# Shaping a nanobody against a LuxR-type helix-turn-helix protein

The target was a *Bradyrhizobium* protein containing a LuxR-type helix-turn-helix domain, a fold generally associated with DNA binding. The binder was a nanobody of 115 residues.

Target sequence: MSPREKRLLRRLAQGKTDRKIAAEIGGRQDQIALQRHRLIERLQIRSQEQLEALAEEFAGWPERTGDGKPESGRRQP

Starting nanobody: QVQLQESGGGLVQAGGSLRLSCAVSGIIFSTLDMYWYRQAPGKQRELVAIIYSDGDINYADSAKGRFTISRDNTKNTVYLQMDNLKPEDTAVYYCNASRGVSLYWGQGTQVTVSS

The two are predicted to dock like this:
Amino acid sequence: MSPREKRLLRRLAQGKTDRKIAAEIGGRQDQIALQRHRLIERLQIRSQEQLEALAEEFAGWPERTGDGKPESGRRQP
Amino acid sequence: QVQLQESGGGLVQAGGSLRLSCAVSGIIFSTLDMYWYRQAPGKQRELVAIIYSDGDINYADSAKGRFTISRDNTKNTVYLQMDNLKPEDTAVYYCNASRGVSLYWGQGTQVTVSS
Repeated sequence: MSPREKRLLRRLAQGKTDRKIAAEIGGRQDQIALQRHRLIERLQIRSQEQLEALAEEFAGWPERTGDGKPESGRRQP
Repeated sequence: QVQLQESGGGLVQAGGSLRLSCAVSGIIFSTLDMYWYRQAPGKQRELVAIIYSDGDINYADSAKGRFTISRDNTKNTVYLQMDNLKPEDTAVYYCNASRGVSLYWGQGTQVTVSS
């Protein structure tokens, strides 16, 4: 699995959109969408549980620093 | 069960137009991201266009300016309007729906553009 595929797999496990993934690892949204679909098919991912297991085994997920979204997902009331 | 059925393919002369449709059943359509792919003989499948469940749209470079993706949530249908068709657009066109890691594919519709 390539370094780029590992970065993609991690972000899929985190539930990120194609737009967010493109911003984080580079590329256009359409390139990310194609790469995501190819990866899902190649690895025969059928469930969130399988995705997370693969990310844990091959992509270093969950990361300690990325183990949740501490303050980043919250906005002021 | 989830079913995707493409229609609207056929034979058309270069410079012509076709409108593809993909009707979706067995799943809540409004939550789906919808995709058009195509695959020519001996080539890898390539993305053509995306319309996300929130209405955001993205095109591959080969489709920009000639193809328009749209959706009608009341008819559970996604469309691909293809204008100014070229022989290199000849392919089987596939509809795909995505929700999370669940991918649903149609059977494909043949588009043939003759000179």

Numbering runs sequentially along each chain and follows no antibody scheme. All structures and binding effects here came from computed models of the complex, and none was measured.

The site was largely helical. The target's Leu34, His37 and Ile40 offered packing surface, surrounded by charged residues such as Asp18, Arg19, Arg28, Asp30, Arg36 and Glu41. The nanobody met it with framework residues and its three variable loops, CDR1, CDR2 and CDR3. Every swap was made in the nanobody, and each design was compared with the reference, the best sequence so far, beginning with the starting nanobody.

## 1. Positions 100 and 103

Two CDR3 swaps came together: glycine 100 to tyrosine and leucine 103 to phenylalanine. Gly100 had grazed the target's Arg36, while Leu103 lay against its His37, Ile40 and Glu41. The design ranked worse and could not be placed reliably on the target. Two added rings may have crowded the loop, but their effects could not be separated.

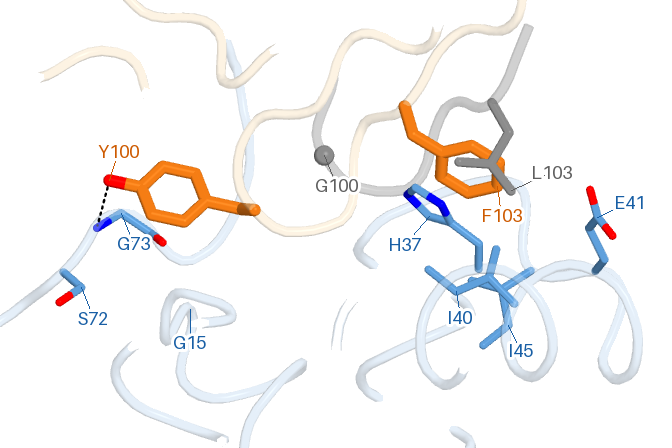
Glycine 100 to tyrosine and leucine 103 to phenylalanine near the target's His37, Ile40 and Glu41, with old side chains gray, new ones orange and target residues blue. Throughout, dashed lines are the polar contacts of just the one model drawn; some don't hold up in repeat predictions, and the text doesn't count them.

## 2. Positions 54 and 102

This design changed aspartate 54 to glutamine in CDR2 and serine 102 to lysine in CDR3. Neither old residue had consistently touched the target. The pair was predicted to improve binding and was carried into a new reference. Lys102 donated a hydrogen bond to the backbone of the target's Arg46, while Gln54 made no lasting contact. Lysine's reach plausibly helped, although neither swap was tested alone.

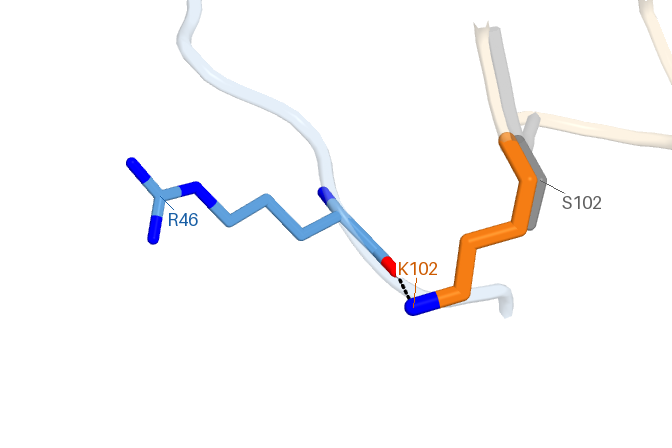
Serine 102 to lysine, beside the target's Arg46.

## 3. Positions 96 and 103

In CDR3, asparagine 96 to threonine accompanied leucine 103 to histidine. Asn96 had brushed the target's His37, and Leu103 had rested on its His37 and Ile40. The combination was predicted to be strongly deleterious, with no dependable binding pose. A polar ring might suit that packing surface poorly, though Thr96 could also have contributed.

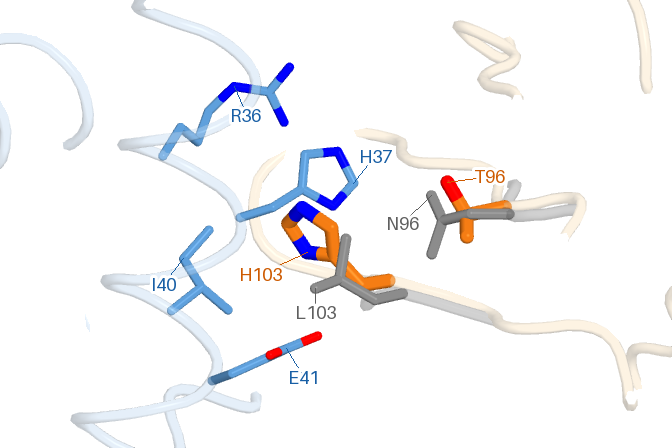
Asparagine 96 to threonine and leucine 103 to histidine, with the target's Arg36, His37, Ile40 and Glu41.

## 4. Position 50

The swap of isoleucine 50 to valine altered a CDR2 residue in light contact with the target's Asp30 and Ala33. Binding was predicted to be weaker. Val50, one carbon smaller, no longer reached the target consistently, and the nanobody's Asn58 lost its hydrogen bond to the Asp30 backbone. Isoleucine may have helped support that neighboring interaction.

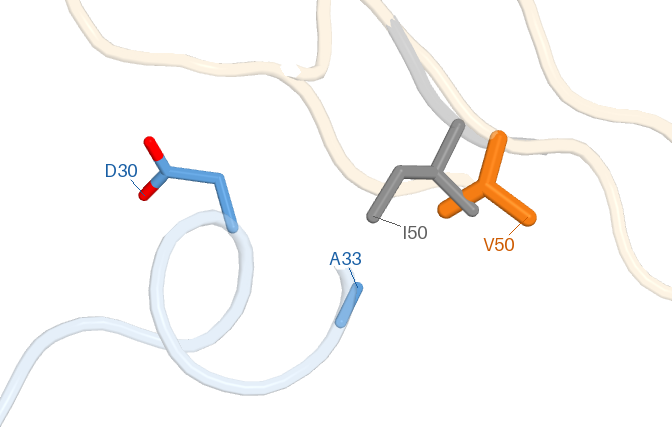
Isoleucine 50 to valine, near the target's Asp30 and Ala33.

## 5. Position 52

Next came tyrosine 52 to asparagine in CDR2, where the tyrosine had hydrogen-bonded to the target's Asp18 and Gln29. This design ranked worse. Asn52 held no contact, and the nanobody's Asn58 again lost its backbone bond. Asparagine can form hydrogen bonds, but it was probably too short to reach the tyrosine's partners.

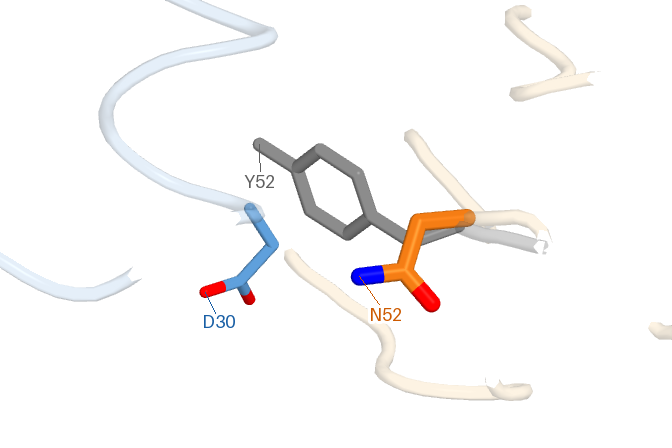
Tyrosine 52 to asparagine near the target's Asp30, with the old nanobody laid onto the new pose.

## 6. Position 58

Asn58 in CDR2, hydrogen-bonded to the backbone of the target's Asp30, underwent the swap asparagine 58 to lysine. The change was predicted to impair binding. Lys58 leaned on the target's Gln29 and formed neither the backbone bond nor a salt bridge with Asp30. A short, well-placed amide apparently mattered more than a complementary charge.

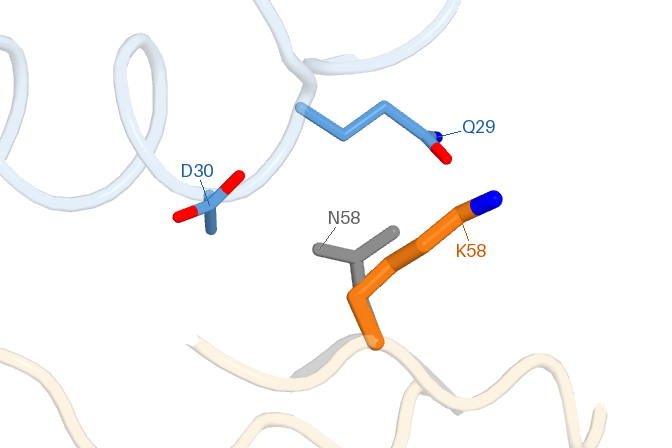
Asparagine 58 to lysine, with the target's Gln29 and Asp30.

## 7. Position 59

The swap of tyrosine 59 to arginine involved a CDR2 residue that only skimmed the target's Asp30. It was predicted to be neutral, and the reference stayed unchanged. Arg59 remained just as marginal, while the nanobody's Trp105 lost its packing against the target's Glu41. Position 59 seemed too peripheral to exploit a positive charge.

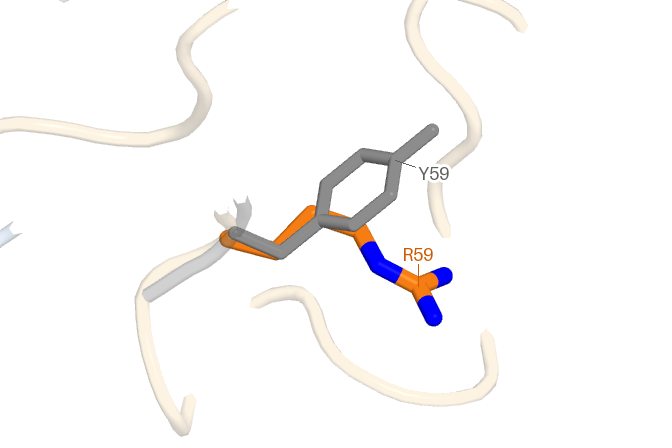
Tyrosine 59 to arginine, with no target residue close enough to draw.

## 8. Position 103

This design carried leucine 103 to asparagine alone, at the CDR3 position covering the target's His37 and Ile40. It ranked far worse, and the models gave no trustworthy arrangement of the complex. Because the two side chains are similar in size, the likely problem was the exchange of hydrocarbon surface for an amide that is costly to bury.

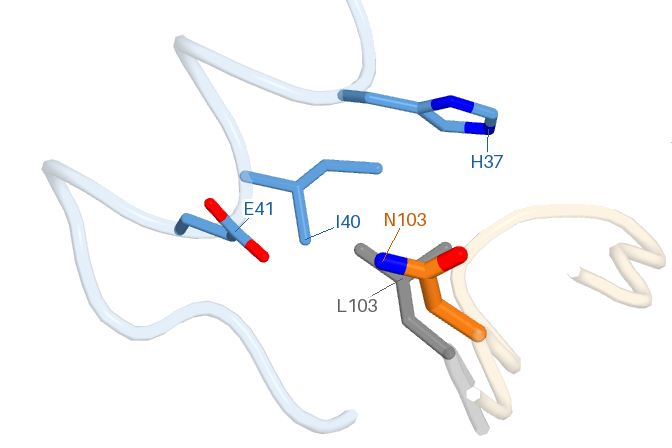
Leucine 103 to asparagine, with the target's His37, Ile40 and Glu41.

## 9. Position 31

In CDR1, threonine 31 to methionine replaced a residue with no regular target contact. The design was predicted to bind more tightly and became the reference. Met31 also stayed off the target, but the nanobody's Ile50 now nestled against the target's Asp30, and its Tyr52 against Gln29. An indirect shift in seating was possible, though Met31's own contacts offered no explanation.

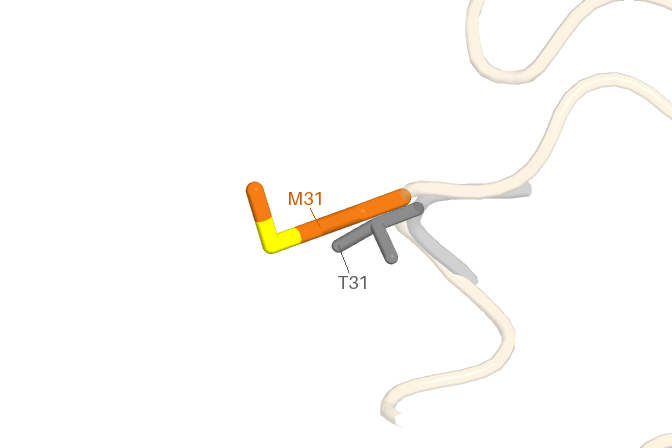
Threonine 31 to methionine, with no target residue within drawing range.

## 10. Positions 98 and 102

Here serine 98 to glutamate was paired with lysine 102 to arginine, both in CDR3. Ser98 had lightly touched the target's Arg36 and His37, and Lys102 had bonded to its Arg46 backbone. Together the swaps were predicted to be beneficial, and both entered the reference.

Glu98 formed a salt bridge with the target's Arg36 and both hydrogen-bonded to and lay against His37. Arg102 rested on the target's Arg46 without the backbone bond. The packing gained in design 9 disappeared, as did that between the nanobody's Val101 and the target's Ile40. An acid reaching a basic patch was the most plausible gain, but the pairing left the credit uncertain.

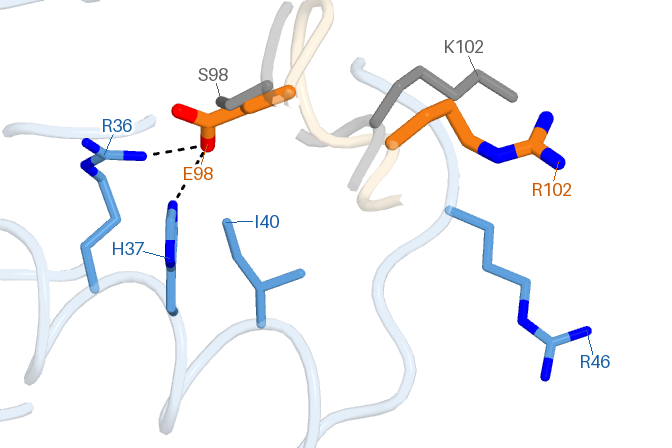
Serine 98 to glutamate and lysine 102 to arginine, with the target's Arg36, His37, Ile40 and Arg46.

## 11. Positions 52 and 58

This design combined tyrosine 52 to phenylalanine with asparagine 58 to glycine. Tyr52 had bonded to the target's Asp18 and Gln29, while Asn58 touched Gln29 and bonded to the Asp30 backbone. Predicted binding was much weaker, and the pose became uncertain. Removing both the hydroxyl and the amide probably stripped CDR2 of key anchors, though each swap's share was unknown.

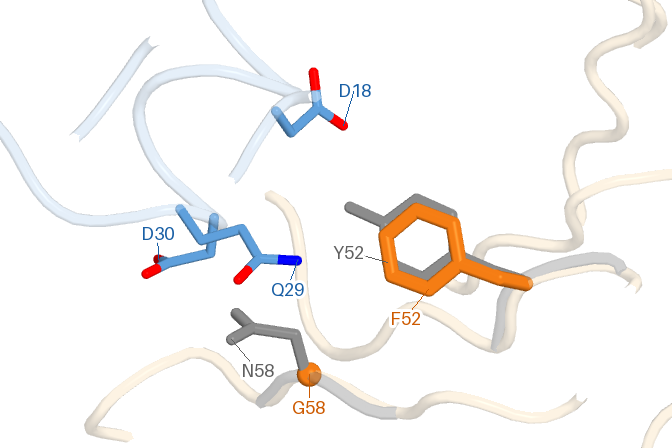
Tyrosine 52 to phenylalanine and asparagine 58 to glycine, laid onto the reference pose beside the target's Asp18, Gln29 and Asp30.

## 12. Position 58

With asparagine 58 to threonine, another small polar residue took the place that had contacted the target's Gln29 and Asp30 backbone. The result ranked far worse. Thr58 pressed against Asp30 without hydrogen-bonding to it. Its shorter, branched side chain presumably could not reproduce the amide's geometry.

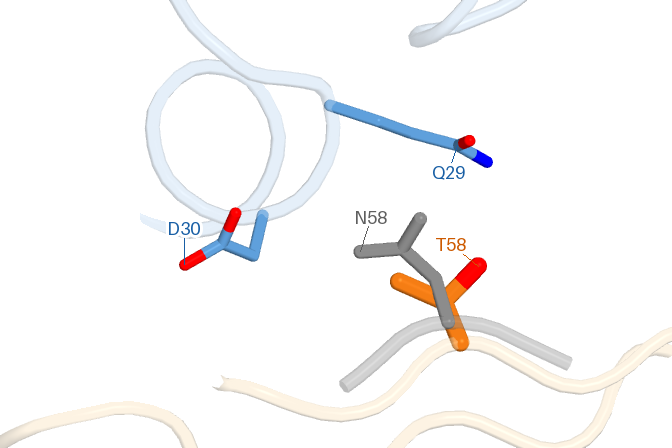
Asparagine 58 to threonine, with the target's Gln29 and Asp30.

## 13. Position 100

The swap of glycine 100 to arginine changed a CDR3 residue that by now had no persistent target contact. It was predicted to improve binding and was kept in the reference. Arg100 found no regular partner either, so the contacts did not explain the gain. Replacing glycine might have restrained the loop.

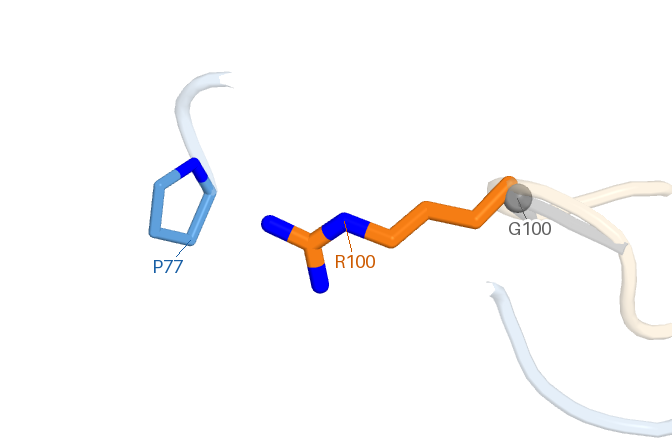
Glycine 100 to arginine, near the target's Pro77.

## 14. Position 103

The swap of leucine 103 to histidine returned, this time alone, where leucine sat against the target's His37, Ile40 and Glu41. It was predicted to impair binding severely, leaving no reliable pose. Histidine was thus sufficient for a large predicted loss in this background. Alongside asparagine and the less conclusive phenylalanine design, it suggested a need for both leucine's shape and its hydrophobicity.

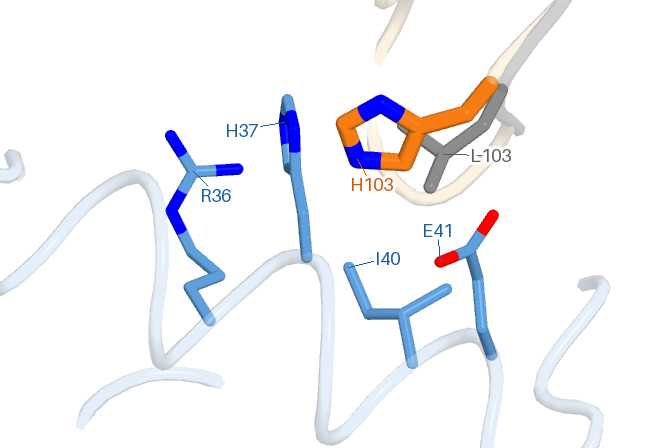
Leucine 103 to histidine, laid onto the reference pose with the target's Arg36, His37, Ile40 and Glu41.

## 15. Position 58

The swap of asparagine 58 to phenylalanine put a ring where the amide had met the target's Gln29 and Asp30 backbone. It was predicted to be deleterious. Phe58 contacted both residues but could not make the side-chain hydrogen bond. The nanobody also lost its Tyr52 bond to the target's Asp18 and the salt bridges from Asp56 to the target's Arg19 and Asp61 to its Arg28. The ring's bulk may have displaced this whole edge.

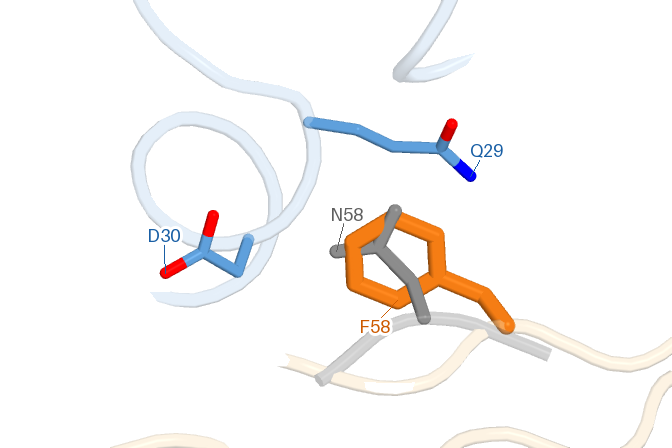
Asparagine 58 to phenylalanine, with the target's Gln29 and Asp30.

## 16. Positions 56 and 102

This design joined aspartate 56 to tyrosine in CDR2 with arginine 102 to proline in CDR3. Asp56 had formed a salt bridge with the target's Arg19, and Arg102 had lain against its Arg46 despite their like charges. The pair ranked far worse and yielded no credible pose. Losing the bridge, constraining the loop with proline, or both could have been responsible.

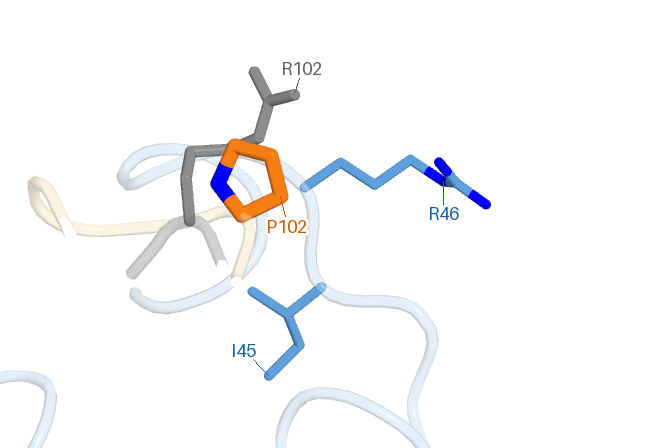
Arginine 102 to proline, beside the target's Ile45 and Arg46.

## 17. Positions 98 and 100

In CDR3, glutamate 98 to tyrosine came with arginine 100 to proline. Glu98 had engaged the target's Arg36 and His37, whereas Arg100 had no fixed partner. The design was predicted to bind far more weakly. Tyr98 lay against the target's Arg36 and Ile40 without the polar bonds, and Pro100 made no lasting contact. The nanobody's Asn58 lost its backbone bond, although its Tyr52 and Val101 gained packing with the target's Asp18 and Leu51, respectively. That packing apparently could not offset the lost bonds or any loop distortion from proline.

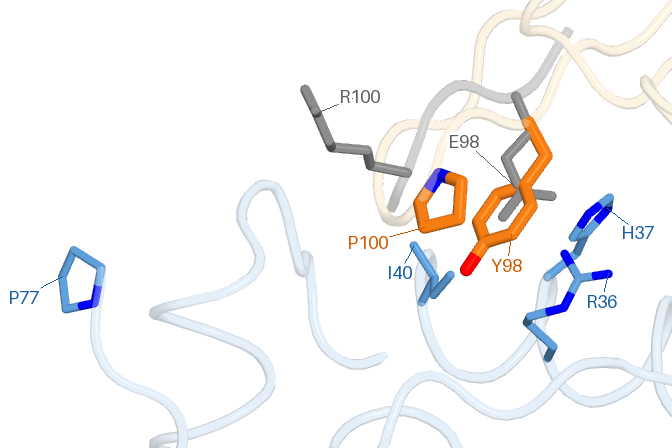
Glutamate 98 to tyrosine and arginine 100 to proline, with the target's Arg36, His37, Ile40 and Pro77.

## The final design

Design 13 was the best overall and ranked far better than the start, with a confidently predicted interface. It carried Met31, Gln54, Glu98, Arg100 and Arg102.

Final nanobody: QVQLQESGGGLVQAGGSLRLSCAVSGIIFSMLDMYWYRQAPGKQRELVAIIYSQGDINYADSAKGRFTISRDNTKNTVYLQMDNLKPEDTAVYYCNAERRVRLYWGQGTQVTVSS

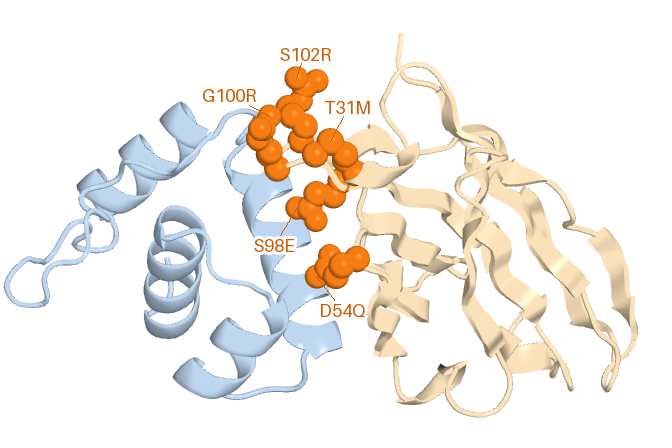
The whole final complex, with the target pale blue, the nanobody pale orange and side chains that differ from the start as orange spheres.

## What this target wants from a binder

The predictions favored a hydrophobic center flanked by precisely placed polar groups. In CDR3, they favored leucine at 103 against the target's His37, Ile40 and Glu41, and glutamate at 98 facing its Arg36 and His37, though position 98 was never changed alone. In CDR2, they favored asparagine at 58 for the target's Asp30 backbone, tyrosine at 52 for its Asp18 and Gln29, and isoleucine at 50 in support. Met31 and Arg100 were preferred without direct contacts.

The nanobody's Asp56, Asp61 and Arg45 paired with the target's Arg19, Arg28 and Glu41, respectively, while its Tyr35, Tyr37, Leu47, Val101 and Trp105 filled out the modelled interface. None of these was tested individually.

The predictions argued against polar residues at 103, smaller side chains at 50 or 52, and every replacement tried at 58. Prolines and added aromatic rings in CDR3 also fared poorly, though only in paired swaps. Overall, the models favored keeping well-placed hydrogen bonds and salt bridges over trading them for extra packing.